# Minibinder substitutions against Ribonuclease 3

The target is Ribonuclease 3.

Target sequence: MKTAIEKNLGYSFNNKDLLNRALTRKAYALEQKQRNQACEDQEVYRVLGDAVLKAILVDLLIKLGCKTRNEITNRKKNLEREEALAKIGQRLSIGPHIKLGIGEKKQQADKEPKVLAETLEALIGAIYLDAGYDRARDVIGRWFADLLKTSEIV

Starting binder: GHGKDKDKEKDKDKDKDEDEDEDDEEEKELRIVAKALQKLIEKAKKNPNYNDAQELKIEALEEVLEKARKYLKKLQQQ

In silico complex, binder last:
Amino acid sequence: MKTAIEKNLGYSFNNKDLLNRALTRKAYALEQKQRNQACEDQEVYRVLGDAVLKAILVDLLIKLGCKTRNEITNRKKNLEREEALAKIGQRLSIGPHIKLGIGEKKQQADKEPKVLAETLEALIGAIYLDAGYDRARDVIGRWFADLLKTSEIV
Amino acid sequence: GHGKDKDKEKDKDKDKDEDEDEDDEEEKELRIVAKALQKLIEKAKKNPNYNDAQELKIEALEEVLEKARKYLKKLQQQ
């Protein structure tokens, strides 16, 4: 069964709990715990997603023909910037699916670049846990395809 | 409290709450993540086509492994 967010991501999770956790902000999870409801947040997945993204971007840049350490480092840095990740998150429409804490809702944080970028990293970590590195690279590669083609620094 | 992975349920009260099972699960998951990162690092180091690009992958993975270790320390201090 493919949900709207999975359709947007171009990936269907085998374990939907990984997806739900990746969409869950720390503030939201703390509020649920205050109501005696177990809830795990995206923080661990962000850590893994950061690493997986960095490694995948190196692989993708080598595949595109980048030959020098300096070229790969400079292009990777731009592709993993908050602004670039936020634009991808916006294109994938992840914002409406993020479980926000009360303060975050008041600030419309589902539209904030930081929140979008952090959640995208958590989604990358979740995809890696669900399907492994090679599958994550295929999915994330599609997310970055336009940015990689243009050499644009976003 | 402070502890290593060897000690279970080490506190009388105040240091650790009734949330031990939740913290234990997050800690277990983070250890799995750290081990996955270590495997990726070792695979990259053993690549017979070792070059500057493989070093960049290793550096990126090691940077995040350090972040994971810092997060583990925070969980152990709760």

Nothing here is measured; all structures and effects on binding are computed predictions.

Trial 1. K to A at position 57: relative to the starting design, predicted binding deteriorates. The binder's K57, in helix 2, lies against target A55 and forms a salt bridge with target D59. Alanine has neither the reach nor the charge for this, which may be why the variant cannot be placed reliably on the target. The starting design remains the incumbent.

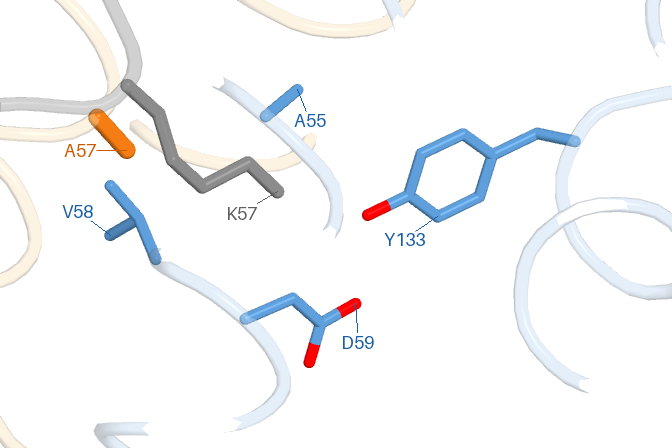
K to A at position 57, with the old side chain in gray, the new one in orange, and target A55, V58, D59 and Y133 in blue. Only one of the repeated predictions is pictured each time, with dashes for its possible hydrogen bonds; only those that persist from model to model count as bonds in the text.

Trial 2. With L to I at position 37, modelled binding rises sharply. The helix 1 leucine touches target L48 and A51, whereas isoleucine keeps only A51. Nearby, binder V33 gains target V47 and binder L30 loses target V44. The branched side chain may seat the helix better on this nonpolar patch, though the contacts alone do not explain so large a gain. This variant becomes the incumbent.

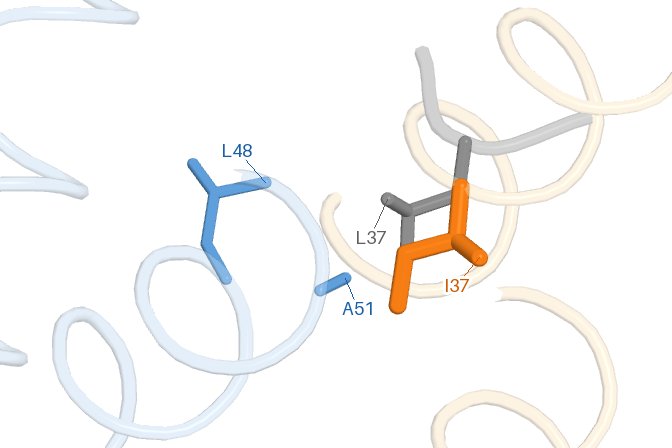
L to I at position 37, with target L48 and A51.

Trial 3. For I to V at position 37, K to M at 57 and E to L at 59, the predicted verdict is much worse binding. No dependable bound arrangement emerges. Valine shortens the side chain facing target A51, while the other substitutions remove the charges that pair with target D59 and R69. Losing those salt bridges is a plausible cause, but the effects cannot be separated. The incumbent stays.

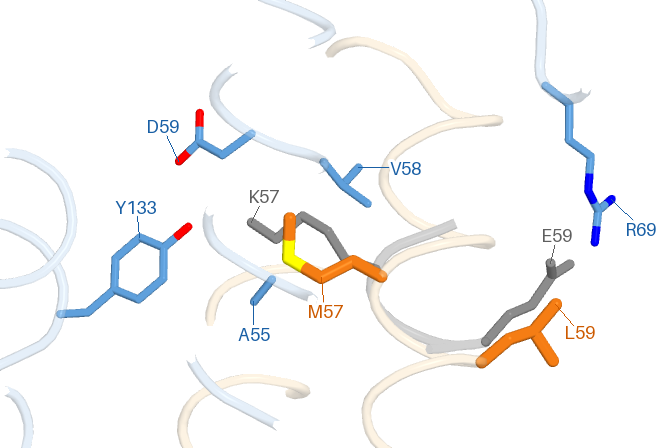
K to M at position 57 and E to L at 59, with target A55, V58, D59, R69 and Y133.

Trial 4. If V to Y is introduced at position 64, the target is expected to find the binder a far looser partner. The helix 2 valine sits against target D50, A51 and K54. With tyrosine the placement of the binder becomes uncertain, suggesting too little room for a large ring. Valine is kept.

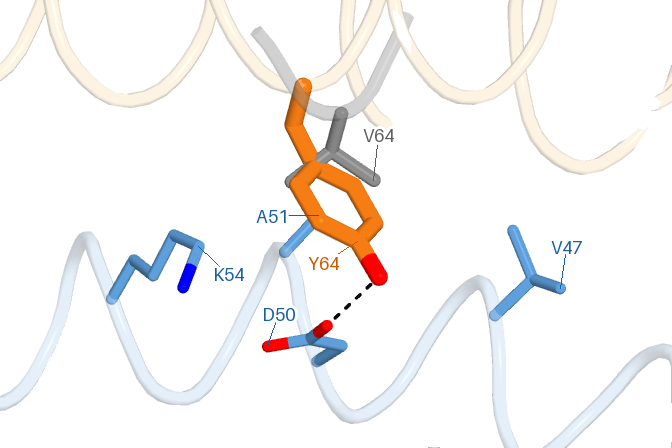
V to Y at position 64, with target V47, D50, A51 and K54.

Trial 5. E to Y at position 22, E to Q at 26, A to E at 53 and K to R at 67: predicted binding is about level with the incumbent's. Binder position 22 makes no lasting contact either way, and 26 only grazes target V44, with glutamine also brushing E43. Position 53 still meets target I62, and arginine at 67 preserves the salt bridge to target D50. The interface changes little, and none of these is carried forward.

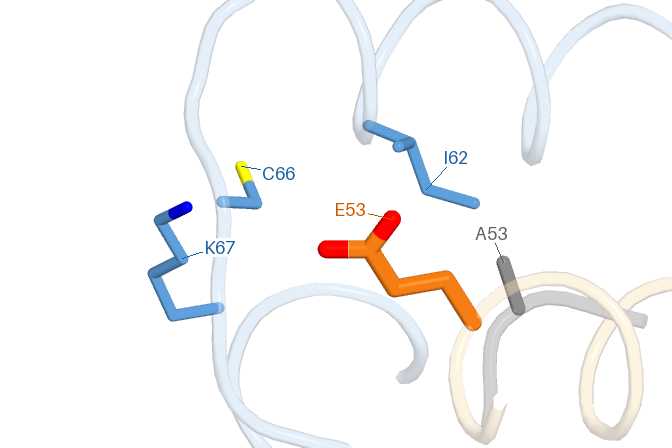
A to E at position 53, with target I62, C66 and K67.

Trial 6. With A to F at position 44, modelled binding rises. The helix 1 alanine has no consistent contact, but phenylalanine reaches target A55 and Y133. Its ring probably covers nonpolar surface that alanine leaves open. The gain comes despite binder L61 losing target A55 and binder K67 losing its salt bridge to target D50. This is the new incumbent.

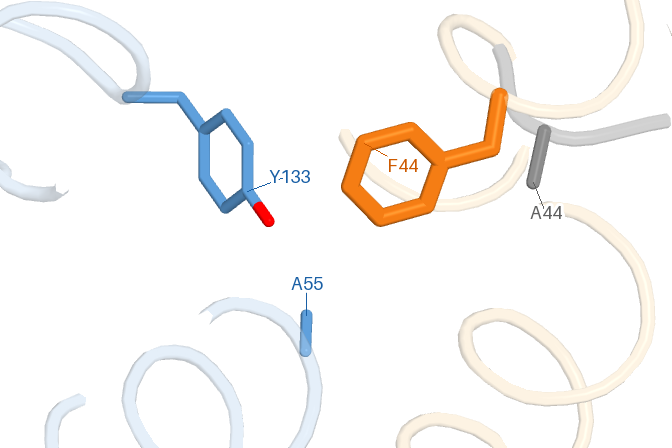
A to F at position 44, with target A55 and Y133.

Trial 7. For A to T at position 60, the predicted verdict is worse binding. Both side chains rest against target K54, but the salt bridge between binder E55 and target R69 disappears. In this background, the bulkier threonine may nudge helix 2 enough to break that pair. The incumbent stays.

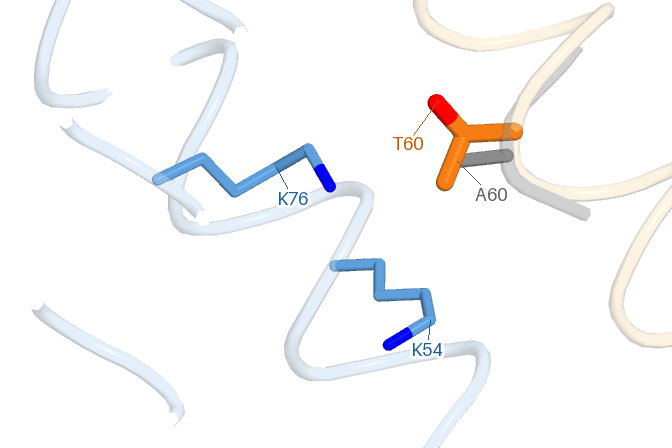
A to T at position 60, with target K54 and K76.

Trial 8. If N to R is introduced at position 47, the binder is expected to hold the target about as well as before. This position lies in the loop between the binder's helices, and neither side chain engages the target consistently, so the added charge apparently finds no partner. The substitution is not kept.

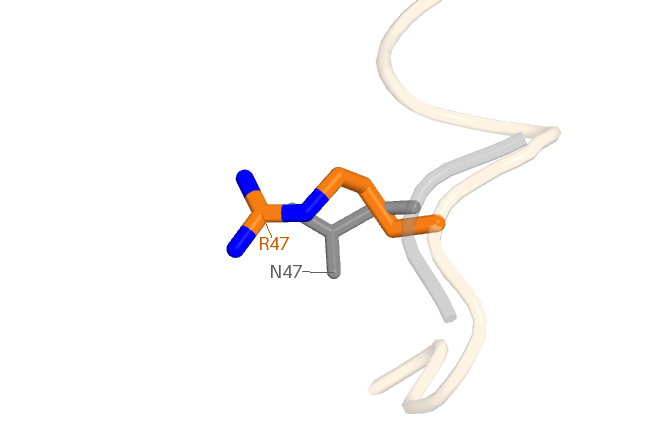
N to R at position 47, with no target residue close enough to draw.

Trial 9. E to V at position 29: relative to the incumbent, predicted binding deteriorates. The helix 1 glutamate forms a salt bridge with target R21 and touches V44, although it also sits near the like charge of target E40. Valine keeps only V44, and binder A53 loses target I62. Giving up the polar link to R21 seems here to cost more than relief from repulsion returns. The incumbent stays.

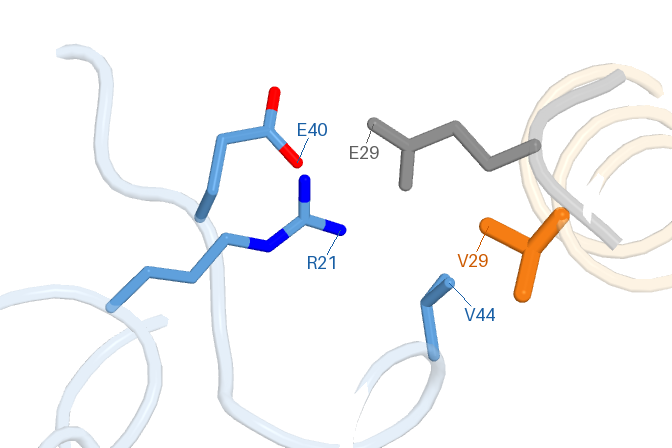
E to V at position 29, with target R21, E40 and V44.

Trial 10. With E to S at position 29, modelled binding holds roughly steady. Serine replaces the salt bridge with a hydrogen bond to target R21, still touches V44, and brings no charge near E40. Binder V64 also gains target V47. A neutral polar partner for R21 therefore appears sufficient, but offers no clear advantage, and glutamate is kept.

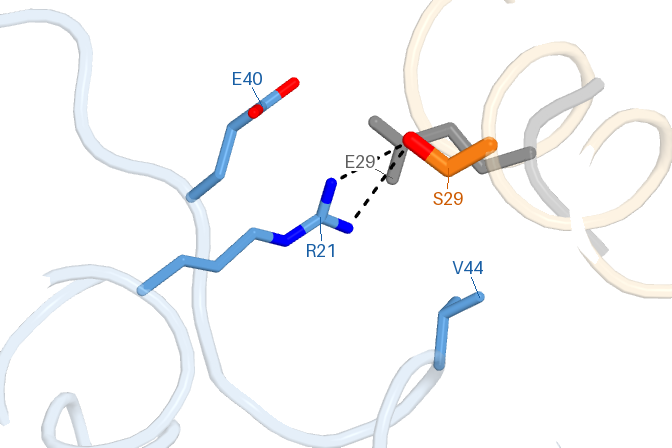
E to S at position 29, with target R21, E40 and V44.

Trial 11. For E to L at position 29, the predicted verdict is much worse binding. Leucine leaves target V44 and lies against R21 and Y45 in an altered pose. Like valine, it cannot hydrogen-bond to R21, and its greater bulk may account for the larger penalty. The incumbent stays.

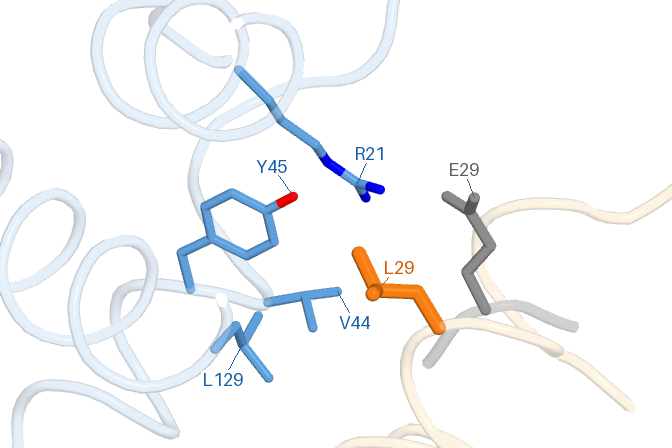
E to L at position 29, with the old binder laid onto the new pose and target R21, V44, Y45 and L129 drawn.

Trial 12. If L to I is introduced at position 40, the binder is expected to be a looser partner. The helix 1 leucine touches both target Y128 and Y133, while isoleucine retains only Y128. Branching closer to the backbone probably gives the wrong shape to span the tyrosines, even though the same exchange helps at position 37. Leucine is kept.

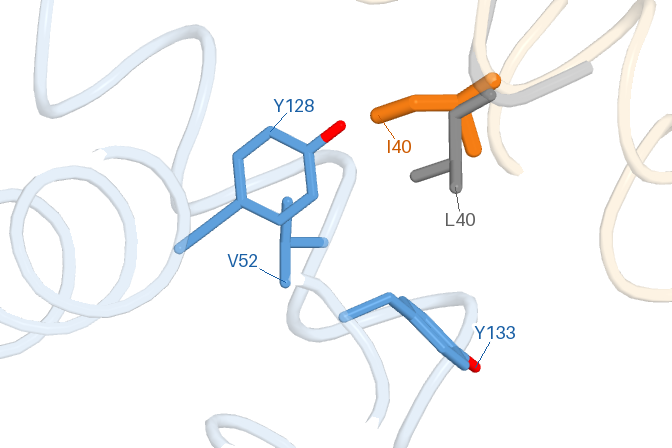
L to I at position 40, with target V52, Y128 and Y133.

Trial 13. L to F at position 40, D to P at 52, K to I at 57 and E to R at 59: predicted binding deteriorates severely. The model finds no convincing placement. Phenylalanine may crowd target Y128 and Y133, and proline may distort helix 2 where aspartate only brushes target R69. Isoleucine removes the salt bridge to target D59, and arginine puts a like charge where glutamate pairs with R69. No single substitution can be blamed, and the incumbent stays.

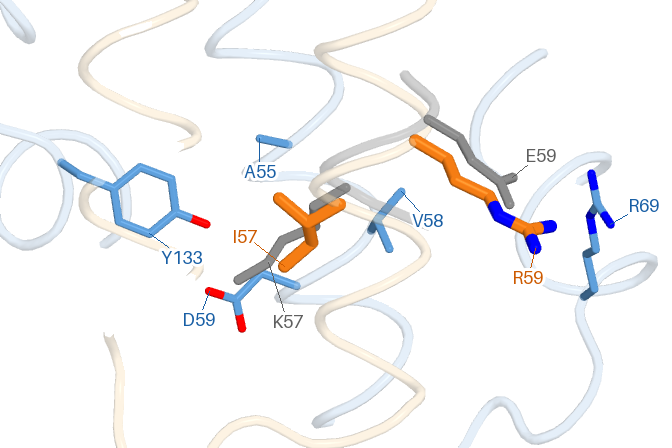
K to I at position 57 and E to R at 59, with target A55, V58, D59, R69 and Y133.

Trial 14. With A to Y at position 68, modelled binding holds roughly steady. The helix 2 alanine only grazes target V47, and tyrosine makes fuller contact with it. There seems to be room for a ring here, unlike at position 64, but little to gain from it. Alanine is kept.

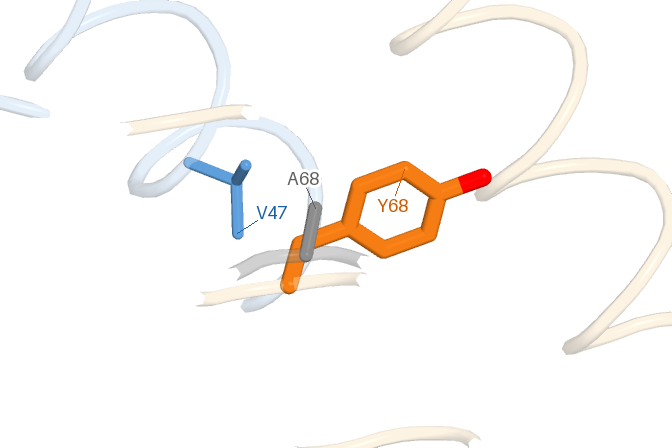
A to Y at position 68, with target V47.

Trial 15. For D to E at position 15, E to H at 25 and A to K at 36, the predicted verdict is improved binding. All lie in helix 1, where position 15 remains without a lasting contact. Histidine at 25 leans on target E40 and hydrogen-bonds to it, where glutamate had no steady partner. Alanine at 36 only skims target L48 and Y128, while lysine lies against L48 and L129, presumably using its long hydrocarbon stem. Either change could contribute, and all three substitutions enter the new incumbent.

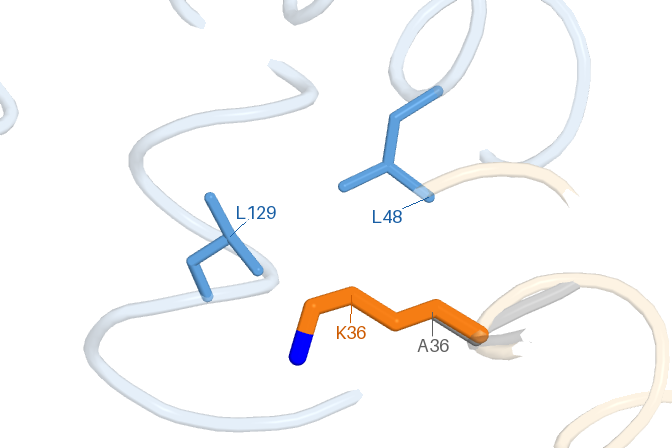
A to K at position 36, with target L48 and L129.

Trial 16. If E to V at position 29, V to A at 33, A to T at 60 and Q to E at 76 are introduced together, the binder is expected to be a tighter partner. V29 gives up target R21, escapes the repulsion from E40, and touches E43 and V44. A33 keeps target V47 but loses V44 and L48. T60 still meets target K54, and position 76 has no regular contact. Elsewhere, binder E22 forms a salt bridge with target K26, H25 moves from target E40 to touch K26 and hydrogen-bond to D41, and K36 loses target L129.

Valine at 29 and threonine at 60 each lower predicted binding alone in an earlier incumbent, so their effects appear to depend on context. Helix 1 may settle into a position that no longer needs R21, but no substitution can be credited individually. All four are kept.

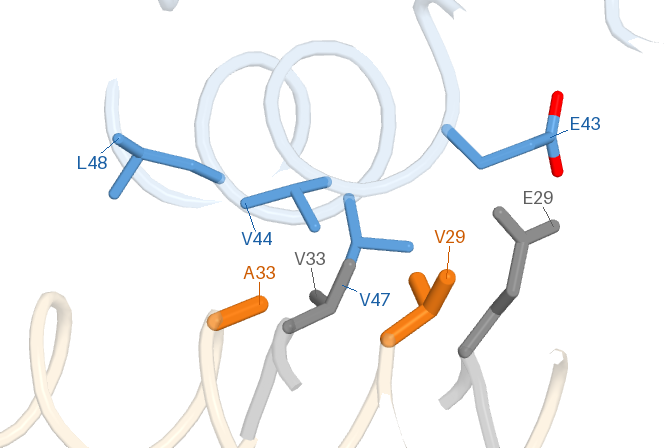
E to V at position 29 and V to A at 33, with the old binder laid onto the new pose and target E43, V44, V47 and L48 drawn.

The trial 16 design is the best overall, with a confidently modelled interface and far better predicted binding than the start.

Final binder: GHGKDKDKEKDKDKEKDEDEDEDDHEEKVLRIAAKKIQKLIEKFKKNPNYNDAQELKIETLEEVLEKARKYLKKLEQQ

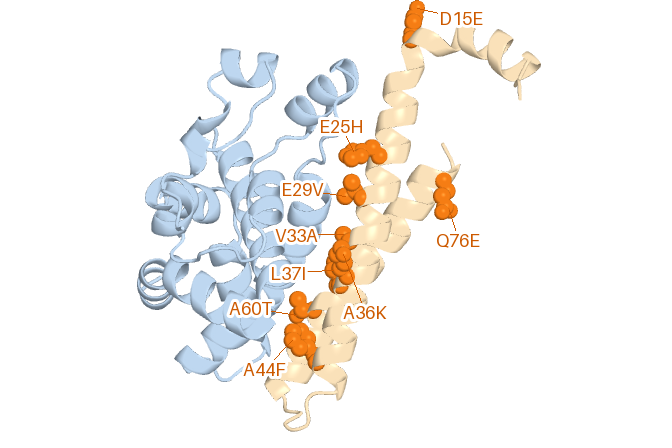
The final complex, with the target in pale blue, the binder in pale orange, and side chains that differ from the start as orange spheres.

The predictions favor a closely fitted nonpolar core flanked by polar pairs. On binder helix 1, that means isoleucine at 37 against target A51, leucine at 40 across Y128 and Y133, and phenylalanine at 44 reaching A55 and Y133. Binder positions 29, 30, 32, 33 and 36 extend this surface over target V44, V47 and L48, while E22 and H25 supply polar links to target K26 and D41.

On helix 2, the favored designs keep leucine at 56 against target V58, R69 and I72, leucine at 61 against A51 and A55, and a compact valine at 64 beside K54. They also keep a positive charge at 57 for target D59 and a negative one at 59 for target R69, although only 57 is tested alone.

The predictions argue against removing those charges, putting tyrosine at 64, or using isoleucine at 40. At 29 they disfavor leucine, and a polar side chain is preferred while that position faces target R21. Valine at 29 and threonine at 60 are supported only as part of the final combination.